# Side-chain changes in a minibinder for xylose isomerase

The target is xylose isomerase from Bacillaceae.

Target sequence: MTKVILPTLIFNKQLSIEEQVATIKKLGADGIEIRRERLENISEDLRLFKQELEMAVFDAVIYSVPIELWQDPFSLNPDAIRALKEAEFLNATHIKFSLGKFDAKHADAKEFKEWIASNLPSSIKMLVENDQTPYGGTLDSILSFFQWQTETSVSMTFDVGNWTVQNENWSAAHLELSTWIEYLHLKTAAKTIDGWVNKPVDHDLLKLPYPAYTAIEFPLDNPQVEAPQWLEMIRKENS

Starting binder sequence: GERERQIKDTVLMILFKPLDIVDNFAKLADLMRQKANGSKYSDEQLDDMMRKTVAQIIENMKQVAEDKAKLKRLVQ

Predicted structure:
Amino acid sequence: MTKVILPTLIFNKQLSIEEQVATIKKLGADGIEIRRERLENISEDLRLFKQELEMAVFDAVIYSVPIELWQDPFSLNPDAIRALKEAEFLNATHIKFSLGKFDAKHADAKEFKEWIASNLPSSIKMLVENDQTPYGGTLDSILSFFQWQTETSVSMTFDVGNWTVQNENWSAAHLELSTWIEYLHLKTAAKTIDGWVNKPVDHDLLKLPYPAYTAIEFPLDNPQVEAPQWLEMIRKENS
Amino acid sequence: GERERQIKDTVLMILFKPLDIVDNFAKLADLMRQKANGSKYSDEQLDDMMRKTVAQIIENMKQVAEDKAKLKRLVQ
Repeated sequence: MTKVILPTLIFNKQLSIEEQVATIKKLGADGIEIRRERLENISEDLRLFKQELEMAVFDAVIYSVPIELWQDPFSLNPDAIRALKEAEFLNATHIKFSLGKFDAKHADAKEFKEWIASNLPSSIKMLVENDQTPYGGTLDSILSFFQWQTETSVSMTFDVGNWTVQNENWSAAHLELSTWIEYLHLKTAAKTIDGWVNKPVDHDLLKLPYPAYTAIEFPLDNPQVEAPQWLEMIRKENS
Repeated sequence: GERERQIKDTVLMILFKPLDIVDNFAKLADLMRQKANGSKYSDEQLDDMMRKTVAQIIENMKQVAEDKAKLKRLVQ
């Protein structure tokens, strides 16, 4: 049975960290996804999140960071090291990166294995997400990475809506990537004059196979009413 | 146990906060550049962002001092 995750992005208005954690717990989520890009004073905000998470207690704490794992075809992003220490401070269960500019022809597999061993705490699983970029959001790029890497501590966040931005078929992508998927982001993507926006999924997307963790990834007009309804629908489809 | 966990967490906060201070100085420098060279934000918006960034730097510095004092007590 999938664990249902609510990200802090579901709130359209600014809530205190205490309000965000308490509300997500009250809404019945099994886990929380903390979005690093929404933090204002990162160090103090992490301290406040840690304090609240010690009281609320979730099955999963997912630290989502807007950091590309590969800064170029040869090099891992040095910013990932700080984010890994932040996840460790939070006692996060998972940290989530986008892929970045990975290239199997240039990446050093021994170096990656050593980097994981040195920097990823054994209590934390790393998730790599298909993003909206042409170099880190295509089926070929993601498949290339997961076929290249062998670490069991590294799994995939499958973002259903991001495939649309890259003109990929999400159903075909799911079939190819299913063995690596640990975390599912449910959303669709719609193009506007200001770019791509997150929209709710339709009923057909609720019927796809569910991995260990599943989140909705779109803002809610009324989270108090809508979030429990979405969580119930996901749990019902997974039963 | 708990004392060692508090020491580790306090050391990590002392490590993180100077990095936040550096990031906030870089943000301040960028806001100053935008004000001088042009921005999608108005001068009033930029001034407000700069004031908030300075306030955050000052708060970060105070919190580093508090964390150092906490670490000193924990290792006594």

All structures and binding effects here are computed by a model rather than measured.

## The first helix

Problem: Binder D20 rests against target S43, hydrogen-bonds to its side chain and backbone, and forms a salt bridge with target R82. What does the longer acid of D20E do?

Solution: Predicted affinity is higher, and this variant becomes the reference, the design that later changes build on. E20 keeps the hydrogen bonds to target S43 and reaches target I42, touching it and bonding to its backbone. This position's salt bridge disappears, as does a hydrogen bond from binder Q63 to target E44. The extra methylene probably positions the carboxylate well enough against the backbone to outweigh those losses.

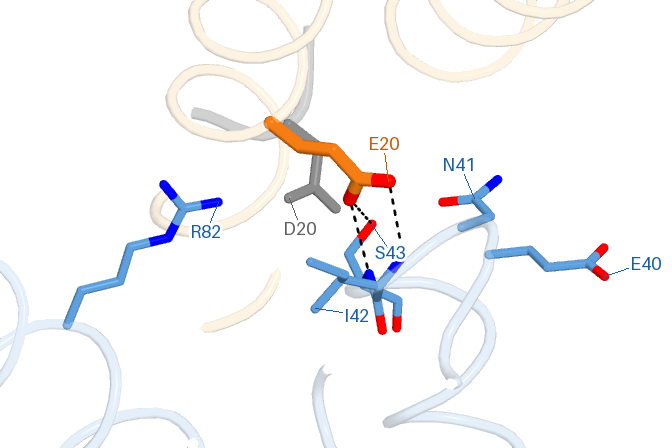
D20E near target I42, S43 and R82, with the old side chain gray, the new one orange and target residues blue. Throughout, dashed lines are the polar contacts of just the one model drawn; the text goes by what most predictions agree on, which may be fewer bonds.

Problem: Binder F16 lies against target K85, E86 and F89. What happens when F16A trims it to a methyl group?

Solution: Computed binding goes down sharply, so the reference stands. The model cannot place this variant reliably. Alanine likely leaves a gap where the ring covered the target helix.

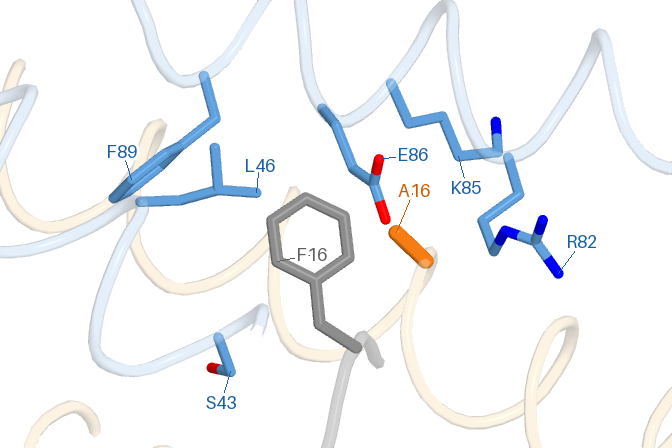
F16A among target K85, E86 and F89.

Problem: This round combines F16Y, E20N and Q56K. F16 covers target K85, E86 and F89, E20 bonds to target I42 and S43, and Q56 has no stable partner. How does the trio fare?

Solution: It is strongly disfavored by the calculation and is dropped. No dependable binding geometry emerges. A buried hydroxyl at 16 or a shorter, neutral side chain at 20 could be costly, but their effects cannot be separated.

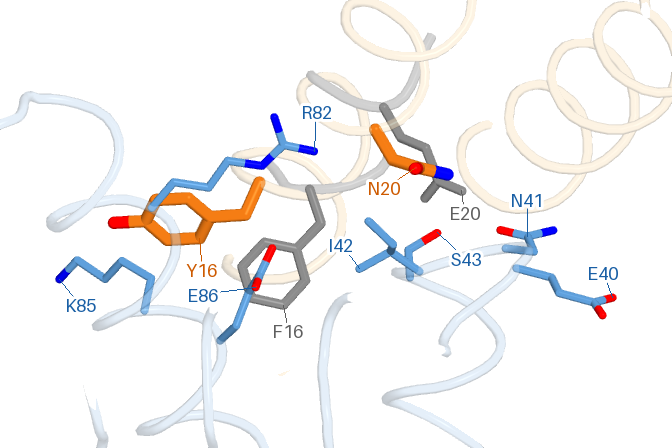
F16Y and E20N overlaid on the reference pose, near target I42, S43, K85 and E86.

Problem: Binder R5 pairs with target E54 near the like charge of target K50, while L12 touches target F89 and E20 holds target I42 and S43. What follows from R5F, L12V and E20L together?

Solution: The variant is predicted to bind far worse and is set aside. Its placement is uncertain. Leucine cannot supply glutamate's hydrogen bonds, nor phenylalanine a salt bridge, and valine has less reach, so any of these changes may contribute.

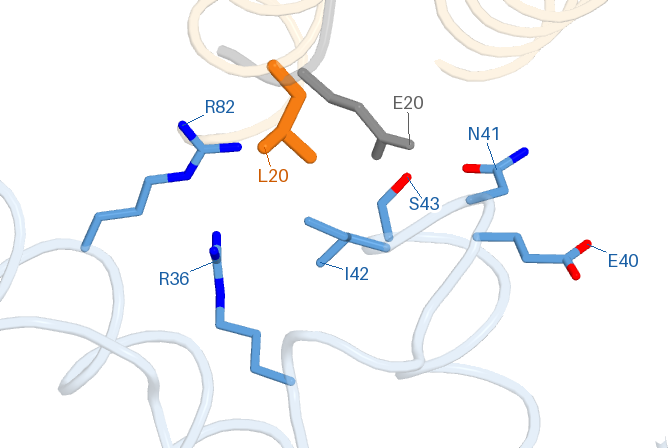
E20L overlaid on the reference pose, near target I42, S43 and R82.

Problem: Binder D9 makes a salt bridge with target K50 and leans on target F89. How does D9S compare?

Solution: Predicted affinity is much lower, and D9 stays. The model settles on no clear arrangement. Because this change stands alone, it suggests that a small, neutral hydroxyl cannot replace the charge facing target K50.

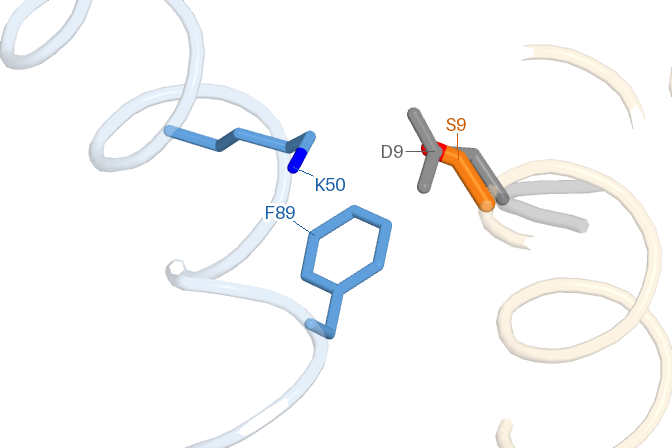
D9S beside target K50 and F89.

## The rim of the interface

Problem: Binder N60, on the second helix, has no lasting contact with the target. What comes of N60M?

Solution: Computed binding is essentially unchanged, and the reference keeps N60. Methionine finds no consistent partner either, which may explain the result, although binder Q56 gains a hydrogen bond to target N41.

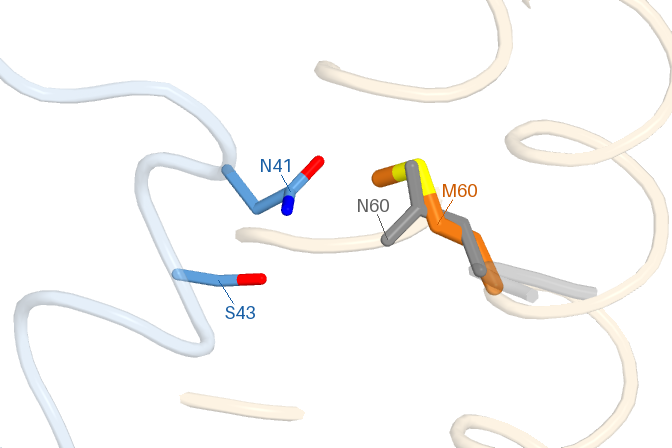
N60M near target N41 and S43.

Problem: Binder K8 lies along target E88 and forms a salt bridge with it. What is the effect of K8N?

Solution: Predicted affinity stays about level, so the change is not carried forward. N8 loses touch with the target. Elsewhere, binder Q63 meets target E44 and binder D67 pairs with target R47, while binder K17 approaches that same positive residue. These shifts may offset the loss, or the original bridge may be worth little.

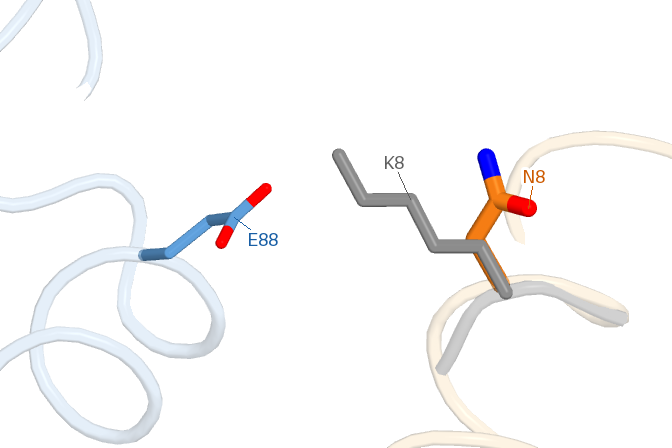
K8N beside target E88.

## Facing the target helix from R82 to F89

Problem: Binder D9 and D23 form salt bridges with target K50 and R82 respectively, and both D9 and L12 touch target F89. What do D9L, L12M and D23P do together?

Solution: The combination is computed to be highly unfavorable and is discarded. Without a trustworthy structure, the cause is open: both acids are gone, and proline may also distort the binder's helix.

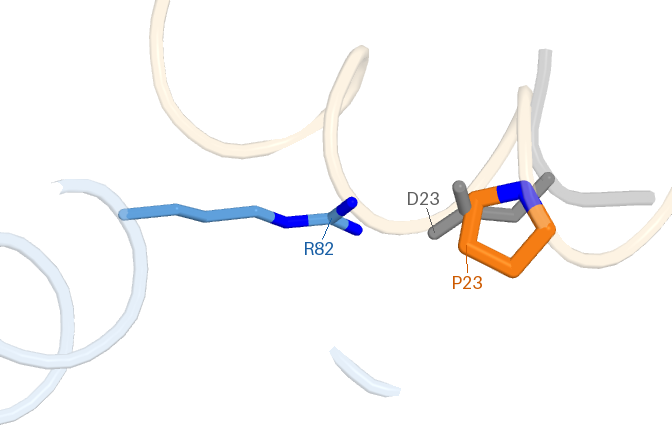
D23P overlaid on the reference pose, beside target R82.

Problem: Binder M13 sits against target S43 and F89. How does the larger side chain of M13W fare?

Solution: Computed binding goes down steeply, and M13 remains. The variant has no well-defined position on the target. A rigid indole plausibly crowds a space that flexible methionine can follow.

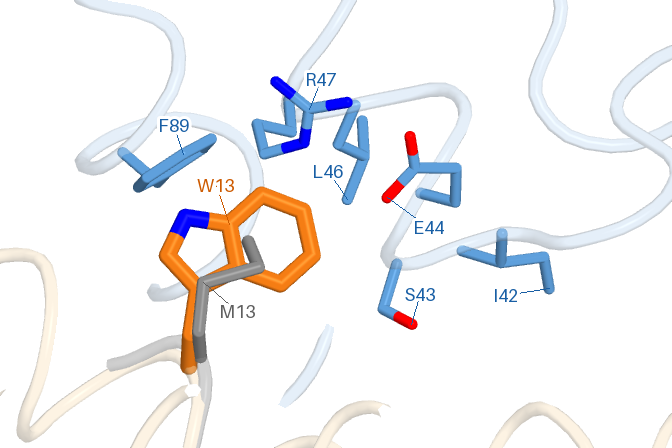
M13W overlaid on the reference pose, among target S43, L46, R47 and F89.

Problem: Binder F16 still contacts target K85, E86 and F89. What if F16I exchanges its ring for a branched aliphatic chain?

Solution: The change is favored by the calculation and joins E20 in the reference. I16 touches target K85 and E86 but no longer F89, and binder L12 gains contact with target E88. Taken with the alanine round, this suggests that position 16 needs hydrophobic bulk, and that isoleucine's compact shape lets the helices settle together better.

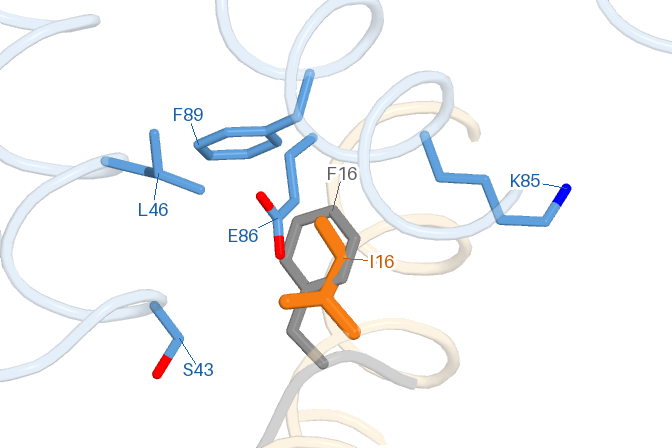
F16I among target K85, E86 and F89.

Problem: Binder D23 pairs with target R82. What does reversing its charge with D23K do?

Solution: This variant is predicted to bind much worse, so D23 is retained. Its binding geometry is unresolved, but the likely cause is that attraction to the target arginine turns into repulsion.

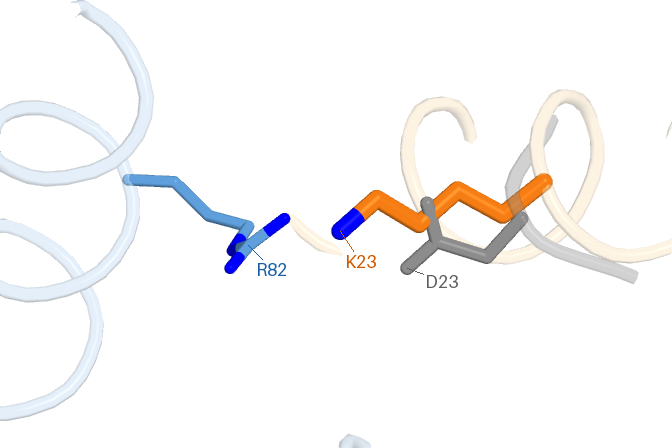
D23K beside target R82.

## The second helix and its neighbors

Problem: Binder Q56 only grazes target N41 in the current reference. What happens with Q56V?

Solution: Computed binding hardly moves, and the reference is kept. V56 has no regular target contact, and binder K8 loses its salt bridge to target E88. Neither lost interaction seems to contribute much.

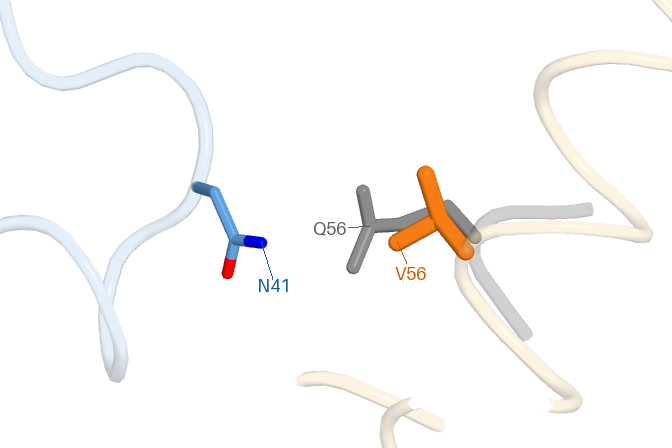
Q56V near target N41.

Problem: Binder L12 now nestles against target K85, E88 and F89, D23 pairs with target R82, and Q56 brushes target N41. How do L12H, D23K and Q56K fare together?

Solution: Predicted affinity is far lower, and none is adopted. The model finds no convincing placement. D23K alone gives a large predicted loss and could account for this one, so the round says little about the other changes.

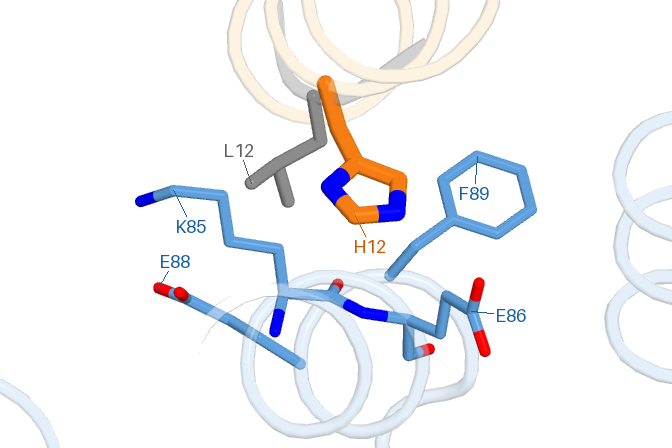
L12H overlaid on the reference pose, among target K85, E86, E88 and F89.

Problem: Binder Q6 and N60 lack persistent target contacts, and Q56 just reaches target N41. What results from Q6R, Q56R and N60L?

Solution: Computed binding goes up, and all three enter the reference. R56 rests against target N41, L60 lightly touches target S43, and R6 remains without a partner. The bridge from binder K8 to target E88 is lost. Closer packing by the second helix may explain the gain, but no single change can be credited.

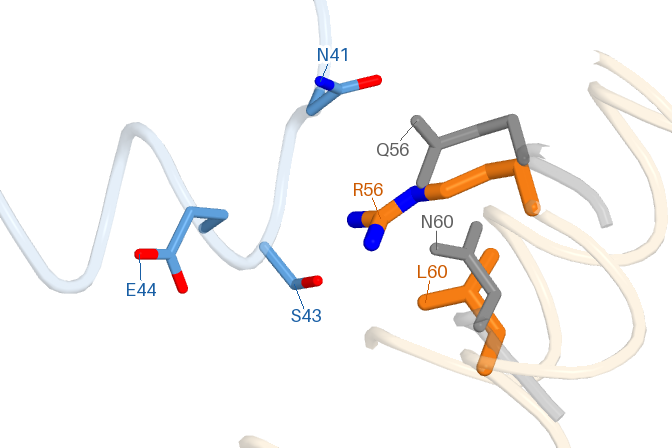
Q56R and N60L near target N41, S43 and E44.

Problem: Binder A55 makes no sustained contact with the target. What does A55R do?

Solution: The variant is predicted to bind about equally well, and A55 stays. R55 also finds no partner, probably because this position lies away from the target surface.

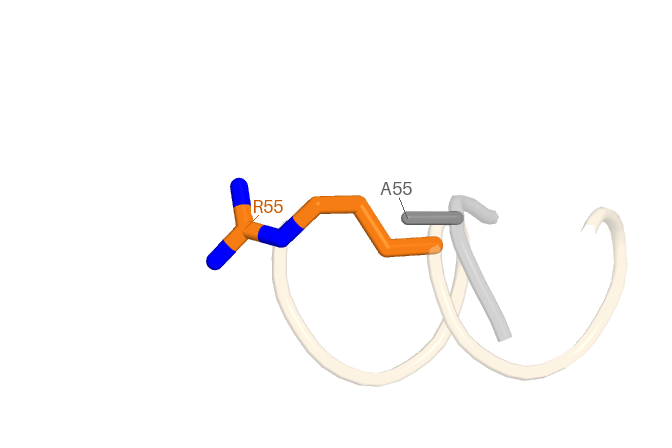
A55R, with no target residue close enough to be drawn.

## The interface as a whole

The best design carries Q6R, F16I, D20E, Q56R and N60L. It is predicted to bind far better than the start, and its interface is modelled with confidence.

Final binder sequence: GERERRIKDTVLMILIKPLEIVDNFAKLADLMRQKANGSKYSDEQLDDMMRKTVARIIELMKQVAEDKAKLKRLVQ

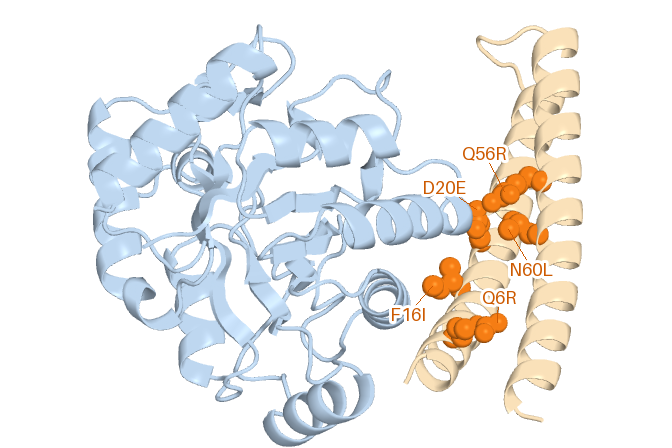
The final complex, with the target pale blue, the binder pale orange and side chains that differ from the start as orange spheres.

The predictions favor a first helix with a hydrophobic center flanked by acids. Binder L12, M13, L15 and I16 together cover target K85, E86, E88 and F89. Size appears to matter: methionine is preferred to tryptophan at 13, and isoleucine to phenylalanine at 16, with alanine far behind. Among the acids, binder D9 faces target K50, binder D23 faces target R82, and glutamate at 20 reaches the backbone of target I42 and S43.

The rim is more forgiving, since the single changes tried at binder positions 8, 55, 56 and 60 leave computed binding about level. Binder R56 and L60 are favored as a set with R6. The calculations argue against removing the charge at 9, reversing it at 23, overfilling position 13 or hollowing out position 16.